# A nanobody against a MORN repeat protein, substitution by substitution

Let's begin with the surface our nanobody covers. It belongs to a MORN repeat variant from Rhodobacterales, and it is mostly β-strand, rich in tyrosine and glycine, with a few charged side chains and a loop that presents a leucine and an asparagine.

Here is the target: MRVTLTFLMLLAAPVWAQSFVLKSGDAAFENAELDQRLRGQVLTFFDDGQSKYYEDGRYSYTYANDGGTAYGYWDINPAGAVCIQFLNEQTRCDMYVKNGDRLILITEEGHRFPVRP

And here is the starting nanobody: EVQLVESGGRLVRTGGSLRLSCAASGFTISDYVMGWFRQAPGKEREVVAAISWSGDMSWHADSVKGRFTISRDNAKNTVYLQMNSLKPEDTAVYYCAAFYMLPGRSYVEEYWGQGTQVTVSS

The two are predicted to dock like this:
């Protein structure tokens, strides 16, 4: 009976509670392959926003139309999600999938953002 | 009136040190991510360093890592850039900036100072 608070804390662990909605043809990456595809790279989305994944774990996101840049640190969690800790102390996690020739970022809300080739 | 005022820029020799200050008035920096940017003649403005709301996490560009350190004193409404081991390529106008980022990656407000000149001589 006195272990209920401990179980609630374990069940609330954000990394293990994350889920992403996949569609037909979506293929997840193994963590090592995803790391190789992201590290040192700049990914441009079709809305012209850009994610930059630095080799040392720094991250930046530049908004389209001179909308500024957000800074933080990135990592891949055990479940394969790409998580950013931003300097405004907020955290978000997203999933990348391959679908045919396309690289697609999927948010926890289920929104899909293809990366421009 | 919202203002960010940089100070401390001057001429220094290669290998020297310099501390820049940015004093804010008209708003409280504790609610903002603070940053230092620089612009050399003929180049685009580039990020130098940024620091979280609490000061617990900082971010430095590759060109300055290990040499420059951003810090903040929220009680004094001031942000600093400690610049060590200065090189001629650090010559630029240095700008202080304040950012507010909403959930969903939209900026609501962005304030900039007018800049302070740093010149590093060989």
């Amino acid at each position: 009976m006195r272990v209920t608070l401990t179980f609630l804390m374990l069940l609330a662990a954000p990394v293990w509670a994350q889920s992403f909605v996949l569609k037909s043809g979506d293929a997840a990456f193994e963590n090592a392959e995803l790391d190789q595809r992201l590290r040192g790279q700049v990914l441009t989305f079709f809305d012209d926003g850009q994610s930059k994944y630095y080799e040392d774990g720094r991250y930046s996101y530049t908004y389209a139309n001179d909308g500024g840049t957000a800074y933080g640190y990135w990592d891949i969690n055990p479940a394969g999600a790409v998580c950013i800790q931003f300097l405004n102390e907020q955290t978000r996690c997203d999933m990348y999938v391959k679908n045919g020739d396309r690289l697609i970022l999927i948010t926890e809300e289920g929104h899909r953002f293809p990366v421009r080739p | 009136e919202v203002q960010l005022v940089e100070s401390g820029g001057r001429l220094v020799r290669t290998g020297g040190s310099l501390r820049l200050s940015c004093a804010a008035s008209g708003f409280t920096i504790s609610d903002y991510v603070m940053g230092w940017f620089r612009q050399a003649p003929g180049k685009e403005r580039e990020v130098v360093a940024a620091i979280s709301w609490s000061g617990d996490m900082s971010w430095h560009a590759d060109s300055v890592k290990g040499r420059f350190t951003i810090s903040r004193d929220n009680a004094k409404n001031t942000v600093y850039l400690q610049m060590n081991s200065l090189k001629p390529e650090d010559t630029a106008v240095y700008y202080c900036a304040a950012f507010y980022m909403l959930p969903g990656r939209s900026y609501v407000e962005e304030y900039w100072g007018q800049g302070t000149q740093v010149t590093v001589s060989s």

Every structure and effect you will meet is computed rather than measured, with each outcome resting on how a structure prediction model rates the interface. Residues are numbered sequentially along each chain, without an antibody scheme. Each candidate is built from, and compared with, the best design so far, which I call the incumbent.

## D56S

We start in the binder's CDR2, where D56 has no stable contact with the target. With serine there, the ranking is essentially unchanged, and the starting design remains the incumbent. The serine hydrogen-bonds to target E89, and binder S52 also settles against that glutamate. So a new hydrogen bond need not pay, perhaps because it only replaces one made to water.

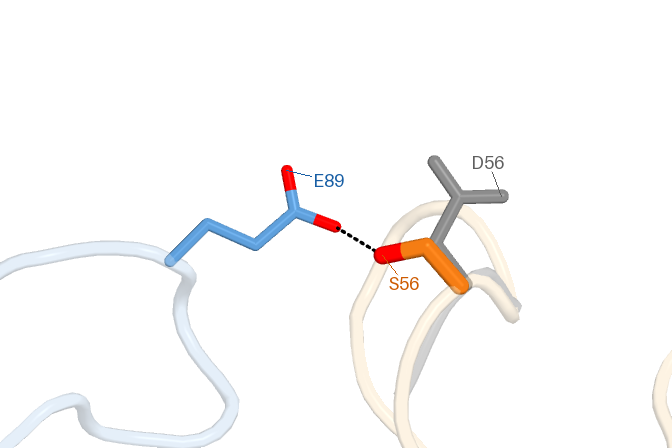
D56S beside target E89, with the old side chain in gray, the new one in orange and the target in blue. These views use one predicted model apiece and draw its polar contacts as dashes; the text follows the consensus of the predictions, so the two can differ.

## V33L

V33, in CDR1, rests against the target's loop residues L87 and N88. Leucine adds one carbon. This candidate ranks worse, and the model cannot place it on the target with confidence. Space beside the loop may be tight, though we have no reliable contacts to check that against.

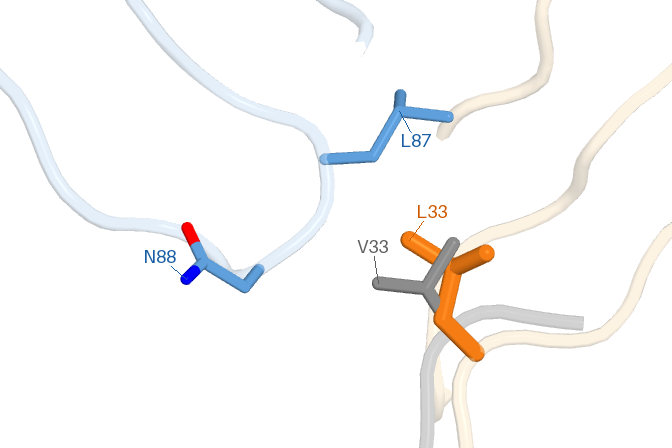
V33L with target L87 and N88.

## S58G and Y107G

Here two binder residues become glycine together. S58, in CDR2, hydrogen-bonds through its backbone to target Y73. Y107, in CDR3, lies along target G67, G68 and T69 and bonds to the backbone of T69 and A70.

The pair ranks better and gives us a new incumbent. G58 keeps the backbone bond, while G107 only grazes target Y63 and G67. Elsewhere, binder F37 meets target Y71, binder W53 makes a main-chain bond with target L87, and binder M101 trades its hydrogen bond to target N88 for packing. Removing the tyrosine may let the nanobody seat itself differently, but we cannot credit either substitution alone.

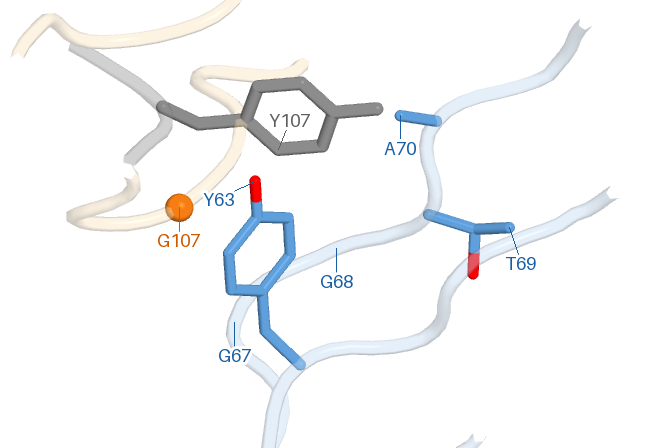
Y107G with target Y63, G67, G68, T69 and A70.

## W59Y

Now take W59 in CDR2, which packs against target Y54, R58, Y71, G72 and Y73 and hydrogen-bonds to the backbone of target Y59 and G72. Can tyrosine stand in for it?

By the model, this candidate is less likely to bind. The tyrosine keeps much of the packing and reaches target L87, but loses Y54 and the backbone bonds. Binder H60 and D62 let go of target R58, and binder W53 loses its bond to L87. New CDR3 contacts with target Y63, T69 and Y71 apparently do not compensate. The site probably suits tryptophan's broader ring system.

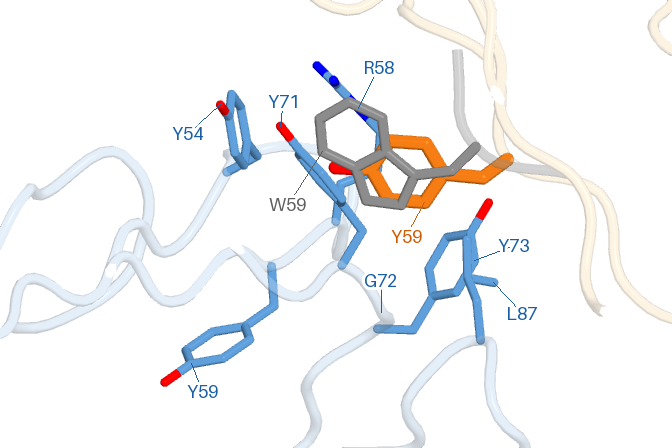
W59Y among target Y54, R58, Y59, Y71, G72, Y73 and L87.

## S52F

S52, a small CDR2 residue tucked against target L87, becomes phenylalanine. The substitution is predicted to be severely damaging, and no dependable binding arrangement emerges. A hydrophobic ring next to a leucine sounds attractive, but there is probably no room for it.

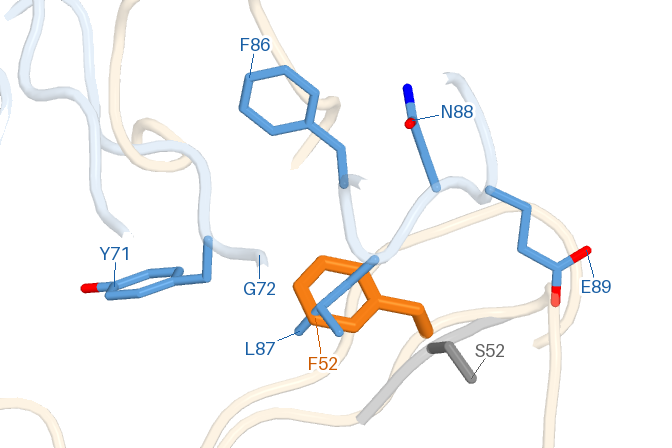
S52F laid onto the incumbent's pose, with target Y71, G72 and F86 through E89.

## V33F and R105V

Binder V33, against target L87 and N88, becomes phenylalanine. At the same time valine replaces R105 in CDR3, which in the incumbent lies against target R92 despite their shared positive charge.

The candidate ranks far worse, and its placement is uncertain. Crowding at position 33 would agree with the leucine result, but losing the arginine could also contribute.

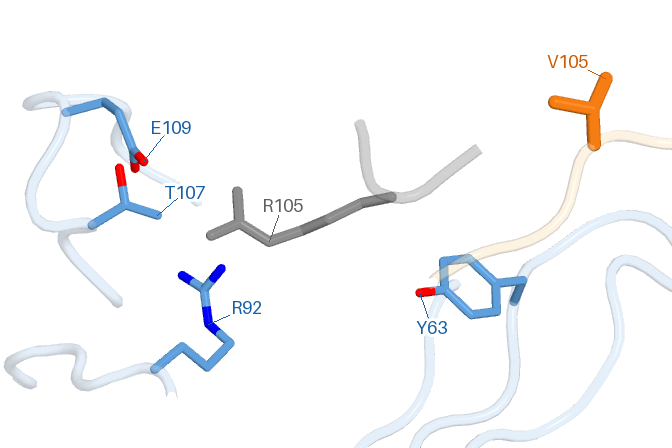
R105V laid onto the incumbent's pose, with target Y63, R92, T107 and E109.

## W59L

We return to binder W59, spread across the target's tyrosines and R58, and put in leucine. The model finds this candidate much less likely to bind and cannot settle on a pose. Leucine is hydrophobic, but it has neither a flat ring nor a side-chain hydrogen-bond donor. The order of tryptophan, then tyrosine, then leucine suggests that aromatic area matters here.

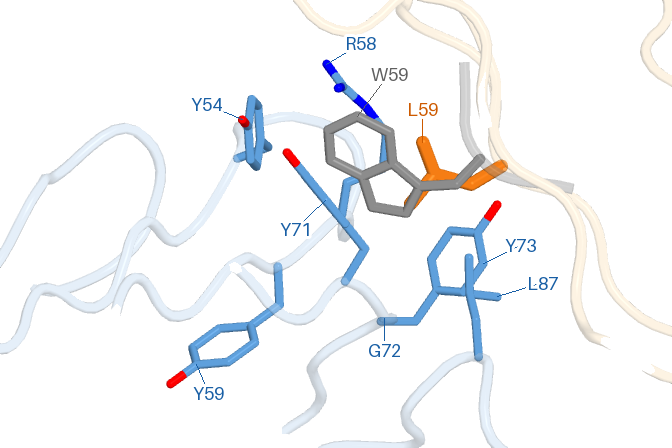
W59L among target Y54, R58, Y59, Y71, G72, Y73 and L87.

## G58Y

Binder G58 holds target Y73 through a backbone hydrogen bond. Giving it a tyrosine side chain makes the design rank worse. The bond survives, the ring finds no partner, and binder D56 now sits close to target E89. Repulsion between those acids, or the loss of glycine's flexibility, could account for the cost.

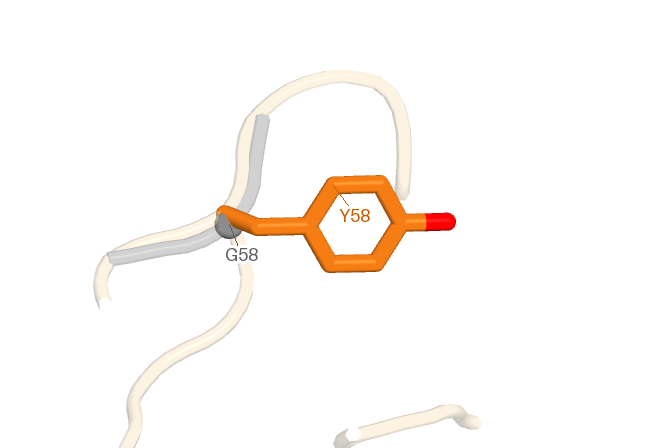
G58Y, with no target residue near enough to be drawn.

## G107F

G107 in CDR3 only brushes target Y63 and G67. What happens with phenylalanine? The ranking becomes far worse. The ring makes no lasting contact, binder M101 leaves target F86, and binder V108 loses both its main-chain bond to target G67 and its packing on G68. Bulk here seems to pull the neighboring residues off the target.

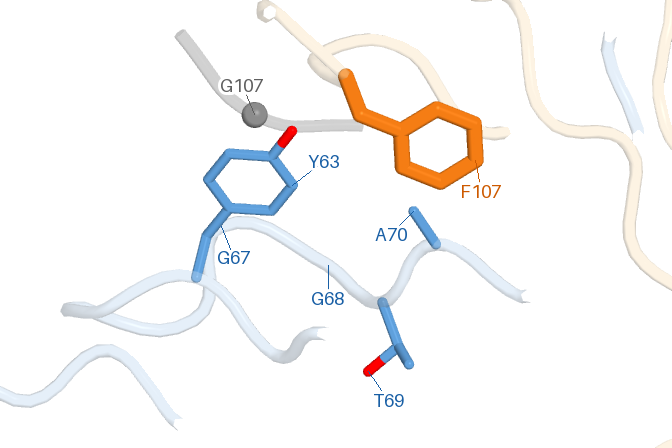
G107F with target Y63, G67, G68, T69 and A70.

## S52V

Binder S52, against target L87, now becomes valine, a modest step up in size. This candidate is far less likely to bind, by the model, and has no trustworthy pose. Taken with phenylalanine, that suggests the position needs serine's small size, its hydroxyl, or both.

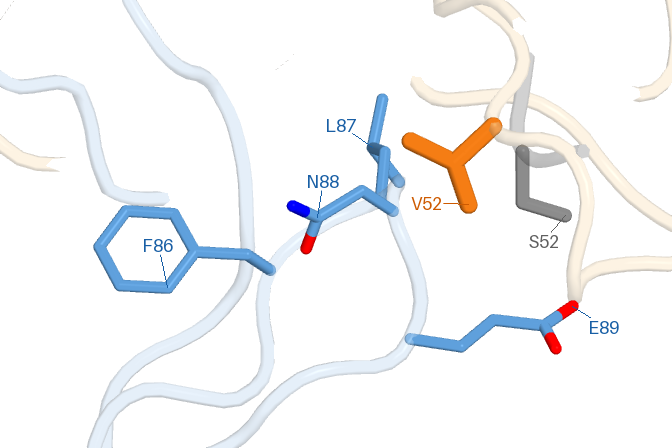
S52V laid onto the incumbent's pose, with target F86, L87, N88 and E89.

## F99Q

F99 sits in CDR3 without a consistent target contact, and glutamine takes its place. The substitution is predicted to be strongly advantageous, and this candidate becomes the incumbent.

Q99 hydrogen-bonds to the backbone of target T69. Some packing disappears: binder F37 with target Y71, binder R105 with target R92, and binder V108 with target Y63. The likely explanation is that an amide can satisfy an exposed backbone group on a strand, which a phenyl ring cannot, and that this outweighs the lost packing.

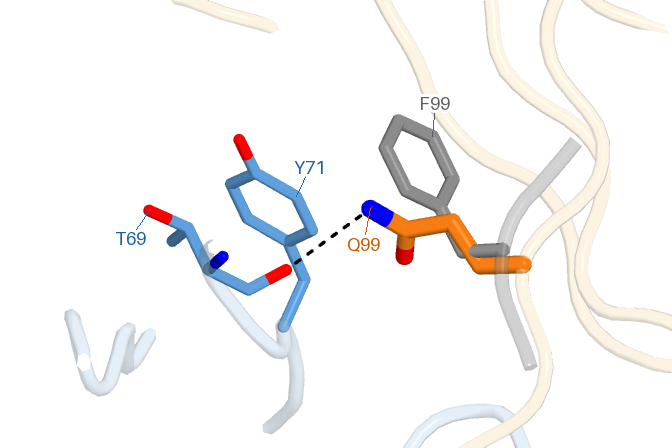
F99Q with target T69 and Y71.

## S106N

S106, in CDR3, makes glancing contact with target Y63. Asparagine is predicted to be tolerated, with no real change in rank, so the incumbent stays. The new side chain finds no steady partner, suggesting that little is at stake here.

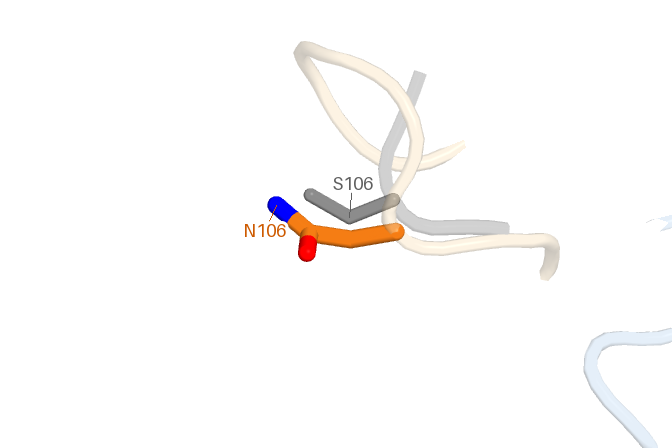
S106N, with no target residue close enough to appear.

## M57L

M57 in CDR2 lies against target Y73, Q85 and L87. With leucine, the candidate ranks about level with the incumbent and is not carried forward. Leucine keeps Y73 and L87 but gives up Q85, so the hydrophobic contacts are probably the useful ones.

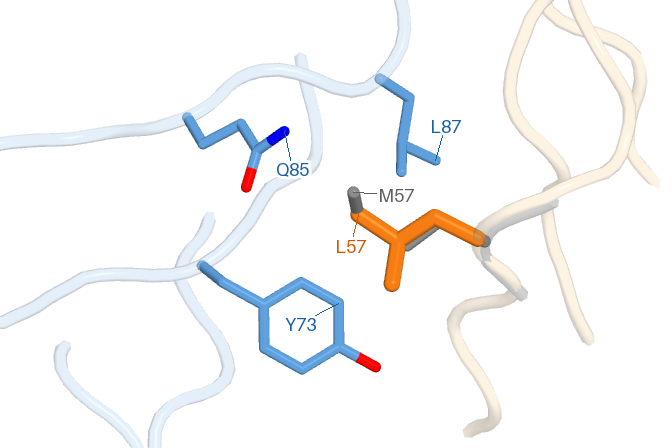
M57L with target Y73, Q85 and L87.

## S106D

Back at binder S106, on the fringe of target Y63, aspartate introduces a negative charge. The ranking hardly moves, and we keep serine. Aspartate skims Y63 in much the same way, which fits a peripheral position that accepts various small polar residues.

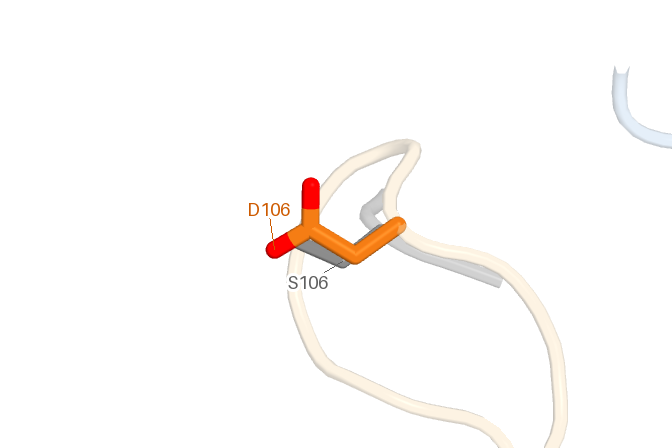
S106D, with no target residue within drawing range.

## G107M

Binder G107, lightly touching target Y63 and G67, now receives methionine, which is more flexible than a ring. This candidate ranks worse. The methionine packs against target G67, and binder P103 reaches target Q90, but binder M101 shifts from target F86 to Y63. Notice that phenylalanine also costs the F86 contact. Glycine may be what allows CDR3 to lie in its preferred position.

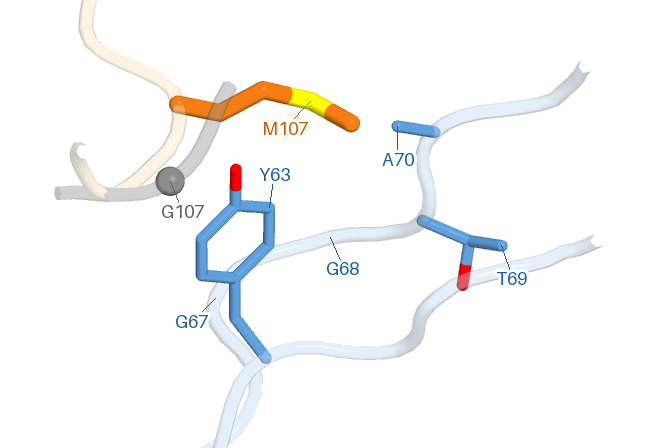
G107M with target Y63, G67, G68, T69 and A70.

## A50W

A50, in CDR2, is just within reach of target Y71 and L87, and it becomes tryptophan. The model predicts this to be damaging. Yet the new ring packs against both residues, and binder W59 gains contact with L87 as well. The contacts do not explain this result.

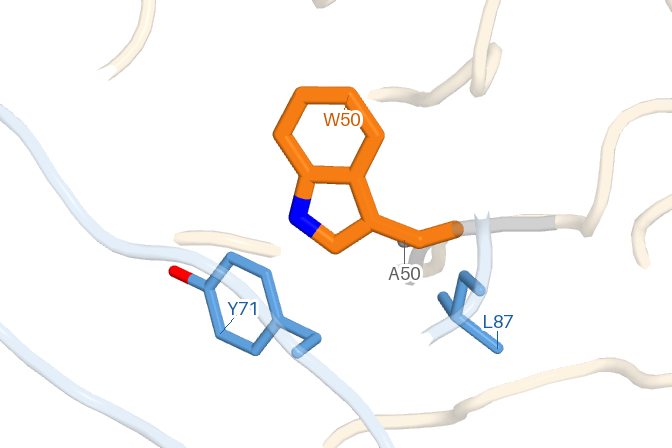
A50W with target Y71 and L87.

## W53L

W53 in CDR2 leans on target N88. Replace it with leucine, and the candidate ranks better, taking over as incumbent. L53 packs against both N88 and E89 of the target, and its backbone hydrogen-bonds to that of L87. The smaller side chain plausibly lets CDR2 fit more closely around this loop.

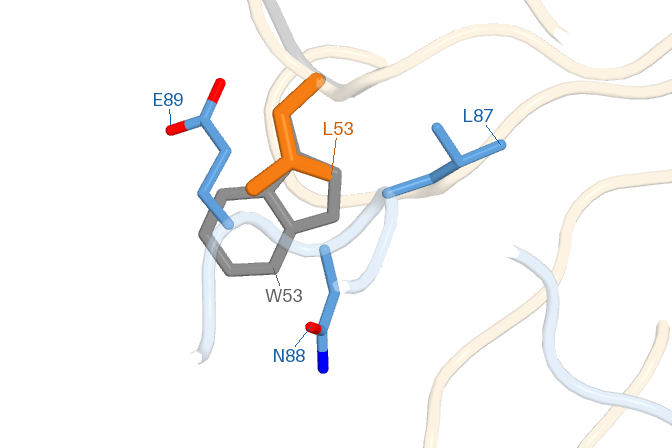
W53L with target L87, N88 and E89.

## M101E

M101, in CDR3, nestles against target A70, F86 and N88. Glutamate puts a charge in its place. The substitution is predicted to be tolerated, ranking about the same, and the incumbent holds.

E101 only grazes N88, binder L53 loses its bond to target L87, and binder S54 loses its bonds to target E89, while binder V108 gains packing with target T69. Why those losses cost so little is not clear from the contacts.

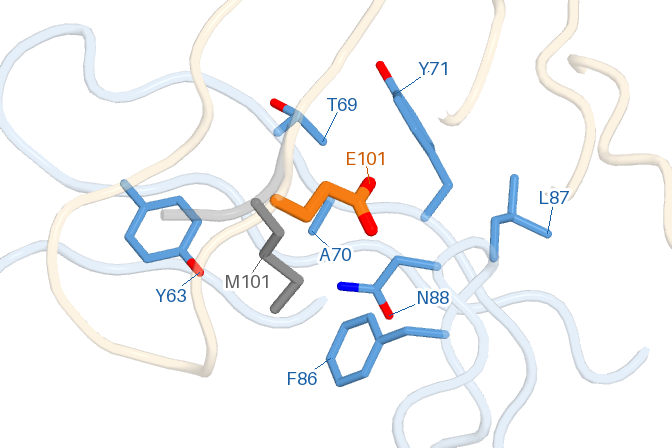
M101E with target Y63, T69, A70, Y71, F86, L87 and N88.

## S52V alongside L53

Binder S52 still rests on target L87, but its neighbor is now leucine. How does valine fare in this setting? It ranks far worse, again without a convincing pose. The preference for serine therefore seems independent of whether tryptophan or leucine sits next door.

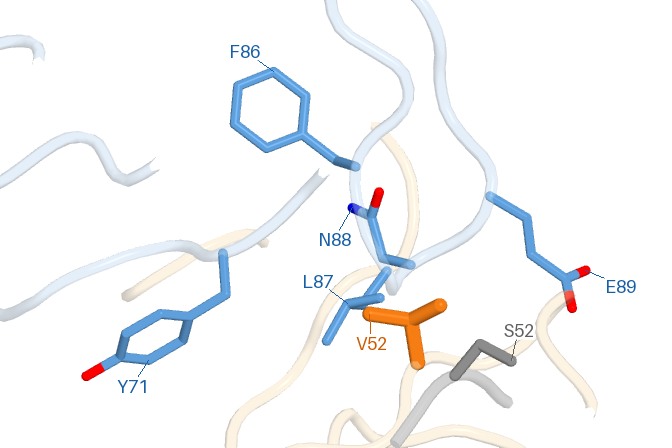
S52V laid onto the incumbent's pose, with target Y71 and F86 through E89.

## The design with W53L, S58G, F99Q and Y107G

The best design overall carries these four substitutions. It ranks far better than the start, and its predicted interface is confident.

Here is its sequence: EVQLVESGGRLVRTGGSLRLSCAASGFTISDYVMGWFRQAPGKEREVVAAISLSGDMGWHADSVKGRFTISRDNAKNTVYLQMNSLKPEDTAVYYCAAQYMLPGRSGVEEYWGQGTQVTVSS

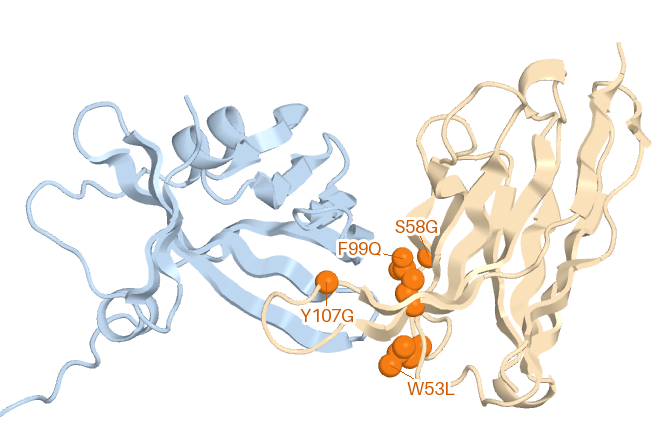
The whole complex, with the target in pale blue, the binder in pale orange and the side chains that differ from the start as orange spheres.

So what does this target want from a binder? In CDR2, the predictions favor tryptophan at 59, covering the target's tyrosine-rich strands and bonding to their backbone. Around the target's L87 and N88 loop they favor modest side chains: valine at binder position 33, serine at 52 and leucine at 53, with either methionine or leucine at 57. Binder S54 bonds to target E89, and glycine at 58 serves through its backbone. In the framework, V47 packs on target Y71, while D62 and K65 form salt bridges with target R58 and D56, respectively, though no candidate tests these positions.

In CDR3, the predictions favor meeting the target's backbone. Glutamine at 99 bonds to target T69, and glycine at 107 appears to help the loop lie with V108 against target G67 and G68. Position 106 accepts small polar residues, and 101 tolerates glutamate as well as methionine.

What the predictions disfavor is a smaller side chain at binder position 59 and added bulk at 33, 50, 52, 58 or 107, even where that bulk makes new contacts.